Student: How does an antibody grip a helical surface crowded with acidic and basic side chains, with only a few greasy ones between them? The target is a bacterial four-helix bundle protein.

Target sequence: MEENFQFDFEKLKVYQFALDLIDEIFEIYKKLPREYKYSLGDNLLRASLSIANNLAEGSGKRSRIERGRYYRTSSDSTRECISIFNVLKRQKLLEEEKYTELRRDGREITSMIRGLIDSL

Starting antibody Fv: VH: QVQLQESGPGLVKPSQTLSLTCSFSGFSLSTTASTVGWIRQPSGKGLEWLAHININDDPYYNPSLKSRLTISKDTSKNQVSLKITSVTAADTAVYFCAHDSSVKLNEWYWGQGTLVTVSS VL: DIQMTQSTSSLSASVGDRVTITCRASQSVNYRVNWYQQKPGKAVKLLIYYYSNLQSGVPSRFSGSGSGTDYTLTISSLQQEDFATYFCQQYLSRRWTFGQGTKLEIK

Tutor: It has to match both shape and charge while competing with water. The structures and outcomes we discuss are computed predictions, plausible but untested by experiment. Numbering is sequential along each chain. Antibody residues are marked heavy or light, and all others belong to the target.

Student: Heavy Ile55 rests against the target's Glu108, Ser111 and Met112. What does I55W do?

Tutor: The modelled interaction gets weaker. The pose shifts, tryptophan keeps only Ser111, and heavy Asn54 and Asn56 lose hydrogen bonds. The ring is probably too bulky here.

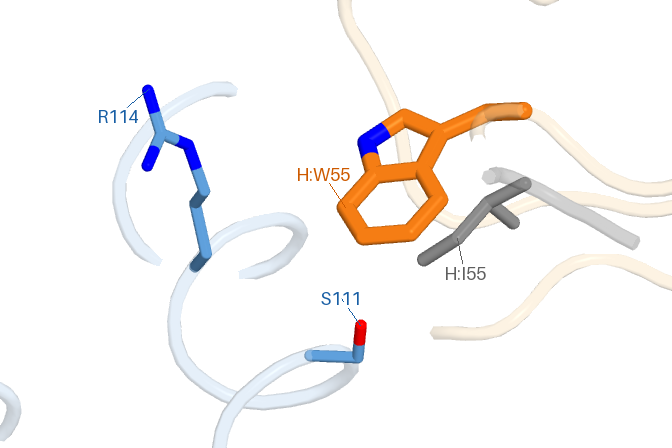
Heavy I55W near target Ser111 and Arg114, with the old binder laid onto the new pose, the old side chain gray, the new one orange and target residues blue. In every panel, a dashed line is a polar contact in that particular model; the description keeps to bonds found in a majority of the models.

Student: Heavy Leu105, in CDR-H3, touches Phe5, Lys11, Lys13 and Gln16. What about L105P?

Tutor: It is predicted to improve binding and is carried forward. Proline touches only Lys11, but heavy Val103 reaches Gly115, and light Tyr50 trades Phe5 for Gln6 and Lys11. Proline's restricted backbone may set a better loop shape.

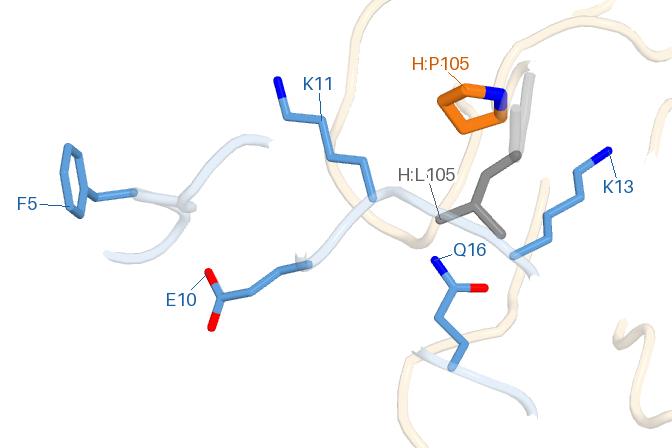
Heavy L105P with target Phe5, Glu10, Lys11, Lys13 and Gln16.

Student: Heavy Ser101 bonds to Lys13 through its backbone, heavy Ser102 touches Met112, and light Leu92 grazes Asp20. Suppose we combine heavy S101E and S102N with light L92R?

Tutor: Predicted binding is about level, so none is kept. The heavy contacts persist and light Arg92 pairs with Asp20 and Asp23, while light Arg94 swaps Glu24 for Glu108. The cost of stripping water from these charges may offset the new pairs.

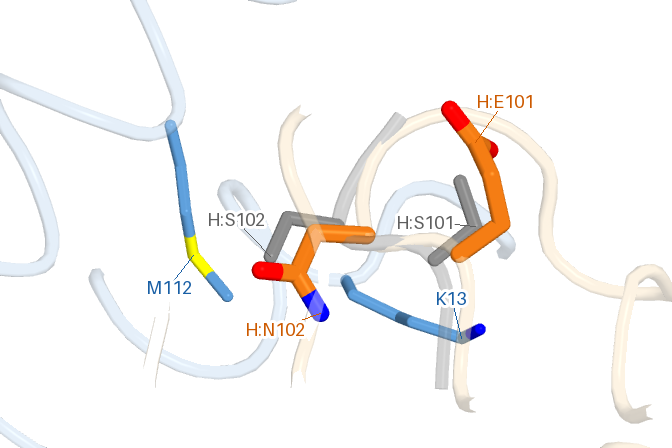
Heavy S101E and S102N with target Lys13 and Met112.

Student: Heavy Lys104 only brushes Lys13. And K104R?

Tutor: The modelled interaction hardly changes, and lysine stays. Arginine is just as peripheral.

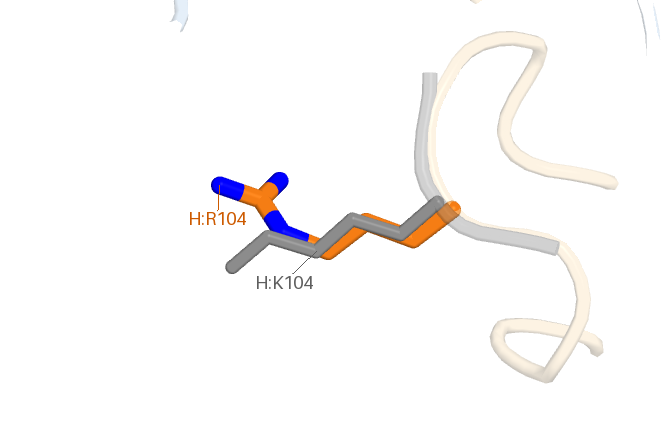
Heavy K104R, with no target residue close enough to draw.

Student: Heavy Ile55 still meets Glu108, Ser111 and Met112. How does I55H fare?

Tutor: It is predicted to impair binding severely. Histidine hydrogen-bonds to Ser111 but gives up the other partners, and heavy Asn56 loses its bond to the Arg107 backbone. A polar ring seems a poor substitute for compact hydrocarbon.

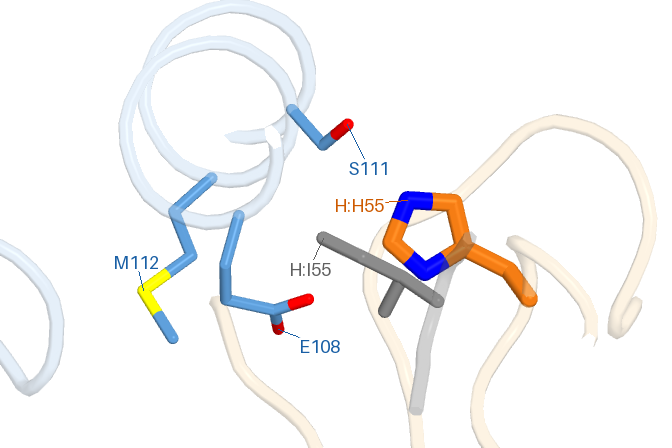
Heavy I55H with target Glu108, Ser111 and Met112.

Student: Light Leu92 scarcely reaches Asp20. What happens with L92K?

Tutor: The modelled interaction gets stronger, making this the best design so far. Lysine also scarcely reaches Asp20, while light Tyr50 bonds to the Glu10 backbone and light Arg94 gains Phe17 and Glu108. Positive charge near acids might help, but the variant with arginine here brings no gain, so the cause is unclear.

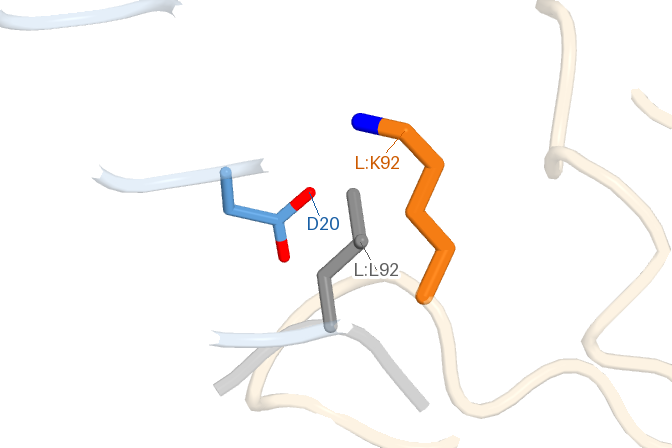
Light L92K with target Asp20.

Student: Light Asn53 hydrogen-bonds to Gln6 and Lys11. What about N53F?

Tutor: Predicted binding gets much weaker. Phenylalanine still leans on Lys11 but makes neither bond, and light Ser52 also loses Gln6. This spot appears to need polar partners.

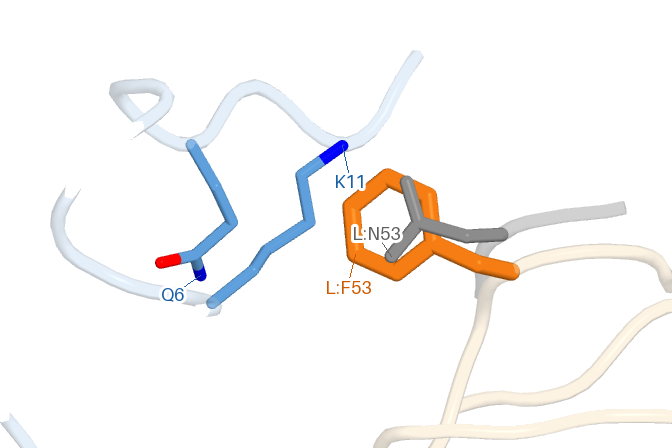
Light N53F with target Gln6 and Lys11.

Student: Heavy Pro105 sits against Lys11. What does P105A do?

Tutor: It greatly weakens the modelled interaction. Alanine touches Lys13 and bonds backbone to backbone with Lys11, but light Tyr50 loses Glu10 and Lys11. That fits the idea that proline helps position its neighbours.

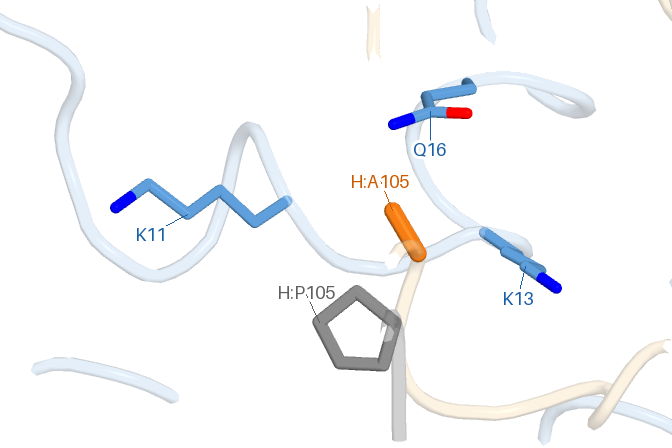
Heavy P105A with target Lys11, Lys13 and Gln16.

Student: And heavy K104S, where lysine just skims Lys13?

Tutor: Predicted binding is essentially unchanged, so lysine remains. Serine skims Lys13 too, suggesting that length and charge matter little here.

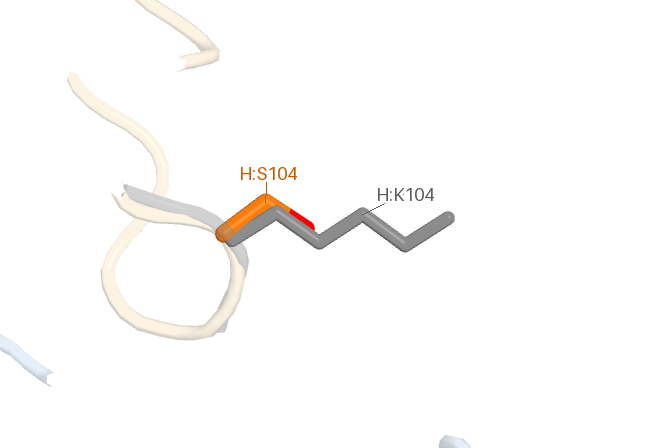
Heavy K104S, with no target residue near enough to show.

Student: Heavy Asn54 bonds to Glu108, heavy Ile55 now touches Ser111, and light Arg94 lies against Phe17 while pairing with Asp105 and Glu108. What about heavy N54K and I55F with light R94Y?

Tutor: Together they are predicted to impair binding sharply. Heavy Lys54 pairs with Glu108, heavy Phe55 moves to Arg114, and light Tyr94 cannot form salt bridges. Heavy Asn56 loses its Arg107 backbone bond, as with the other rings next door, but this variant cannot apportion blame.

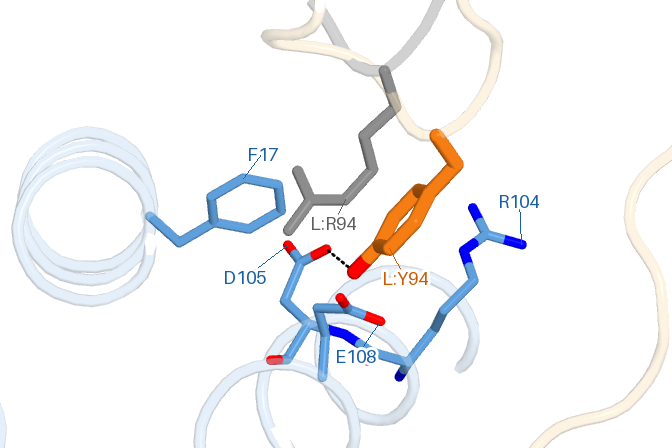
Light R94Y in the combined variant, with target Phe17, Arg104, Asp105 and Glu108.

Student: What about light R94Y alone, starting from those same salt bridges?

Tutor: The modelled interaction gets weaker, though less drastically. Tyrosine touches Phe17, Arg104 and Glu108 and hydrogen-bonds to Asp105, which apparently cannot replace charge pairing. The heavy edits probably add to the previous loss.

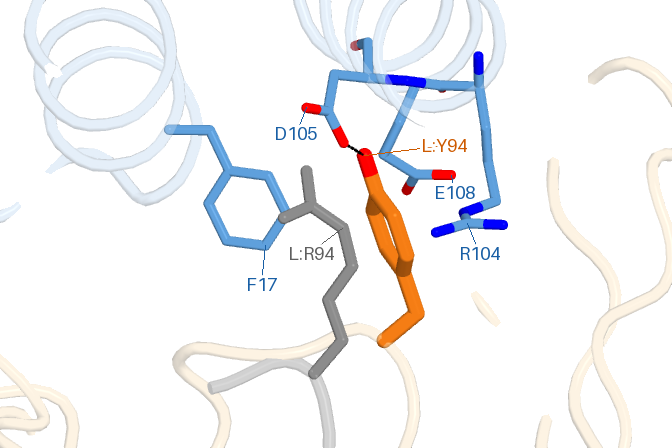
Light R94Y alone, with target Phe17, Arg104, Asp105 and Glu108.

Student: Heavy Asn56 bonds to Arg107 and Ser111, heavy Asp100 pairs with Lys13, and light Arg32 touches Gln16 and pairs with Asp20. How do heavy N56V and D100G fare with light R32S?

Tutor: They are predicted to impair binding. Valine rests on Arg107 without hydrogen bonds, while glycine and serine hardly reach the target. The combined loss of polar contacts is the likely cause.

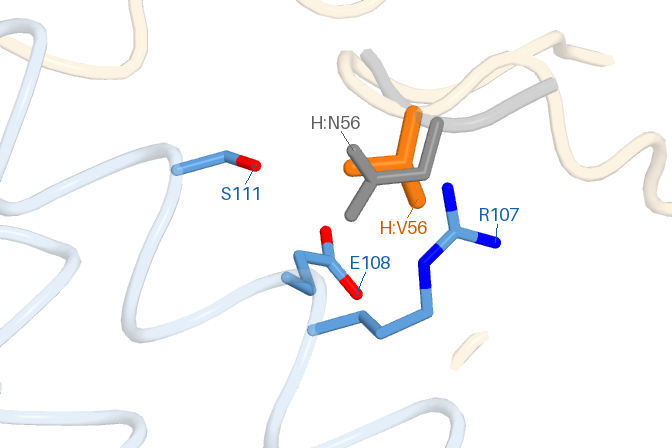
Heavy N56V with target Arg107, Glu108 and Ser111.

Student: Take heavy I55V and D100S with light R32Q. The old residues touch Ser111, pair with Lys13 and pair with Asp20, respectively.

Tutor: The modelled interaction gets stronger, and all three join the best design so far. Valine keeps Ser111, serine only grazes Lys13, and glutamine keeps Gln16 while hydrogen-bonding to Asp20. Light Tyr91 gains a bond to Gln16 and light Lys92 settles against Asp20, though both also happen in the previous variant. The lost salt bridges seem dispensable in this combination, but no single edit earns the credit.

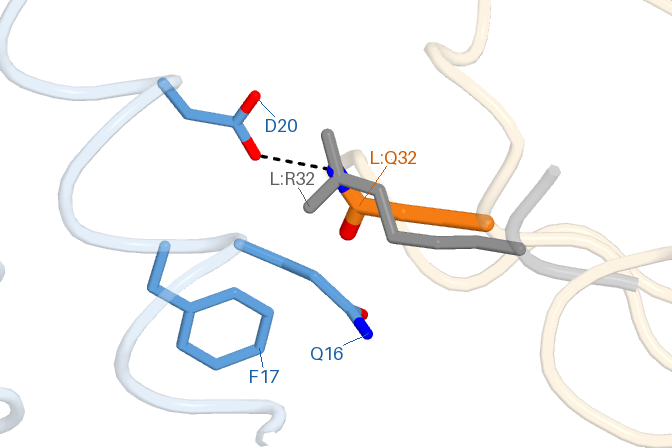
Light R32Q with target Gln16, Phe17 and Asp20.

Student: Light Asn53 still bonds to Gln6 and Lys11. What does N53E do?

Tutor: Predicted binding weakens. Glutamate forms a salt bridge with Lys11 but drops Gln6, and light Gln32 loses its Asp20 bond. An amide, able to both donate and accept hydrogen bonds, may serve these partners better.

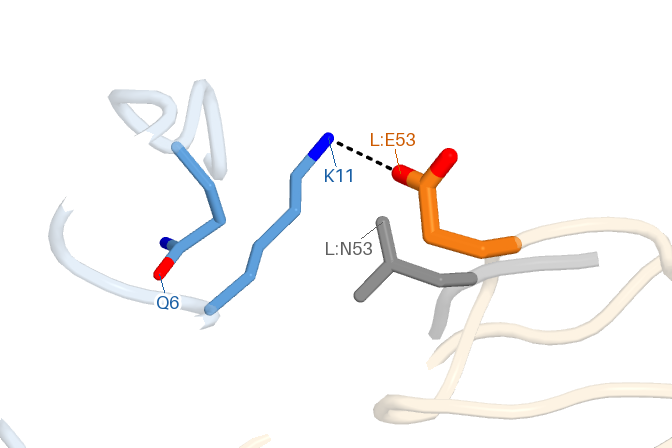
Light N53E with target Gln6 and Lys11.

Student: With heavy Pro105 against Lys11, what if P105L restores leucine in this newer setting?

Tutor: That is predicted to impair binding. Leucine adds Lys13 contact and a backbone bond to Lys11, but heavy Val103 leaves Gly115, and heavy Ser101 and Lys104 lose backbone bonds to Lys13. Again, loop shape seems to count.

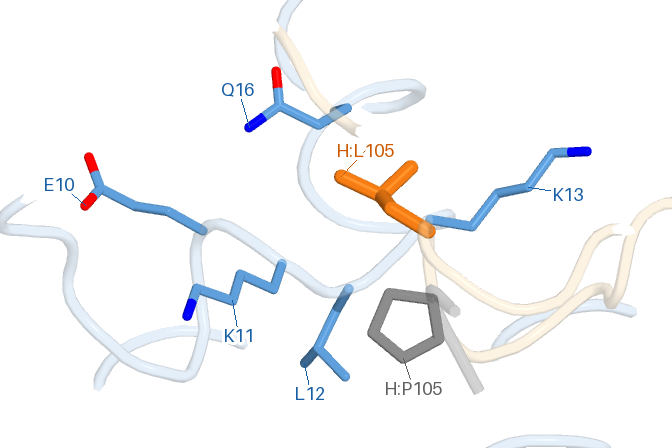
Heavy P105L with target Glu10, Lys11, Leu12, Lys13 and Gln16.

Student: Heavy Tyr60 lies against the target's Arg104. And Y60G?

Tutor: The modelled interaction gets weaker. Glycine makes no lasting contact, so the ring probably offers that arginine a useful surface.

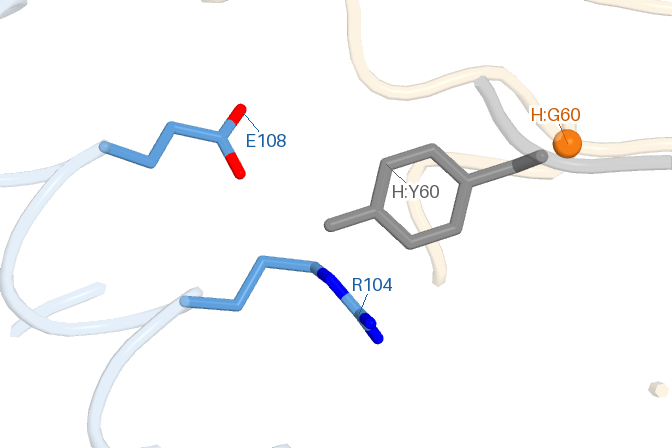
Heavy Y60G with target Arg104 and Glu108.

Student: Heavy Ser100 grazes Lys13, light Tyr31 has no consistent partner, and light Gln32 meets Gln16 and Asp20. What about heavy S100D with light Y31N and Q32Y?

Tutor: Weaker binding is predicted. Aspartate regains the Lys13 salt bridge, asparagine stays unengaged, and tyrosine keeps Gln16 without bonding to Asp20, which pairs with light Lys92. Lost hydrogen bonds, including those from the heavy backbone to Lys13, may outweigh the new pairs, though the edits cannot be separated.

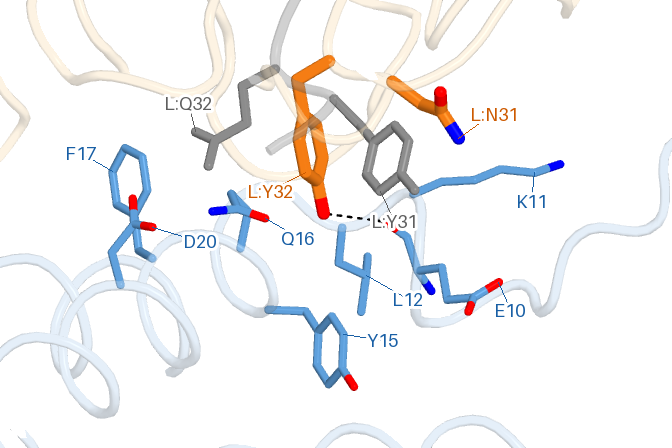
Light Y31N and Q32Y with target residues including Gln16, Phe17 and Asp20.

Student: Which design is best overall?

Tutor: The one carrying heavy I55V, D100S and L105P with light R32Q and L92K. Its modelled interaction is far stronger than at the start, and its interface is predicted with confidence.

Final sequence: VH: QVQLQESGPGLVKPSQTLSLTCSFSGFSLSTTASTVGWIRQPSGKGLEWLAHINVNDDPYYNPSLKSRLTISKDTSKNQVSLKITSVTAADTAVYFCAHSSSVKPNEWYWGQGTLVTVSS VL: DIQMTQSTSSLSASVGDRVTITCRASQSVNYQVNWYQQKPGKAVKLLIYYYSNLQSGVPSRFSGSGSGTDYTLTISSLQQEDFATYFCQQYKSRRWTFGQGTKLEIK

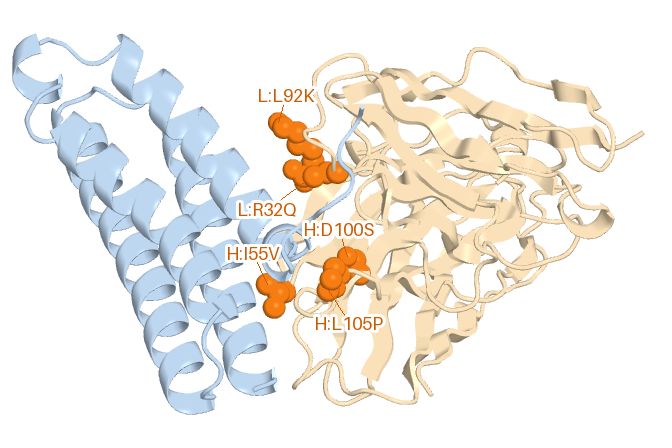
The final complex, with the target pale blue, the binder pale orange and side chains that differ from the start as orange spheres.

Student: So what does this target want from a binder?

Tutor: Along the helix from Arg104 to Leu116, the predictions favor a compact, branched side chain at heavy 55, flanked by hydrogen-bonding asparagines, with an aromatic ring at heavy 60 and light Arg94 facing Asp105. Heavy Ser102 and Val103 cover Met112, Gly115 and Leu116.

Around Gln6, Lys11 and Lys13, they favor proline at heavy 105 and a small amide at light 53, supported by light Tyr50. Near Asp20, they favor lysine at light 92 and, as a set with heavy Val55 and Ser100, glutamine at light 32. Heavy 104 tolerates both arginine and serine.

They disfavor rings at heavy 55, replacing that proline or small amide, and stripping away several polar contacts at once. An added salt bridge is no guarantee of stronger predicted binding, especially when it displaces existing hydrogen bonds.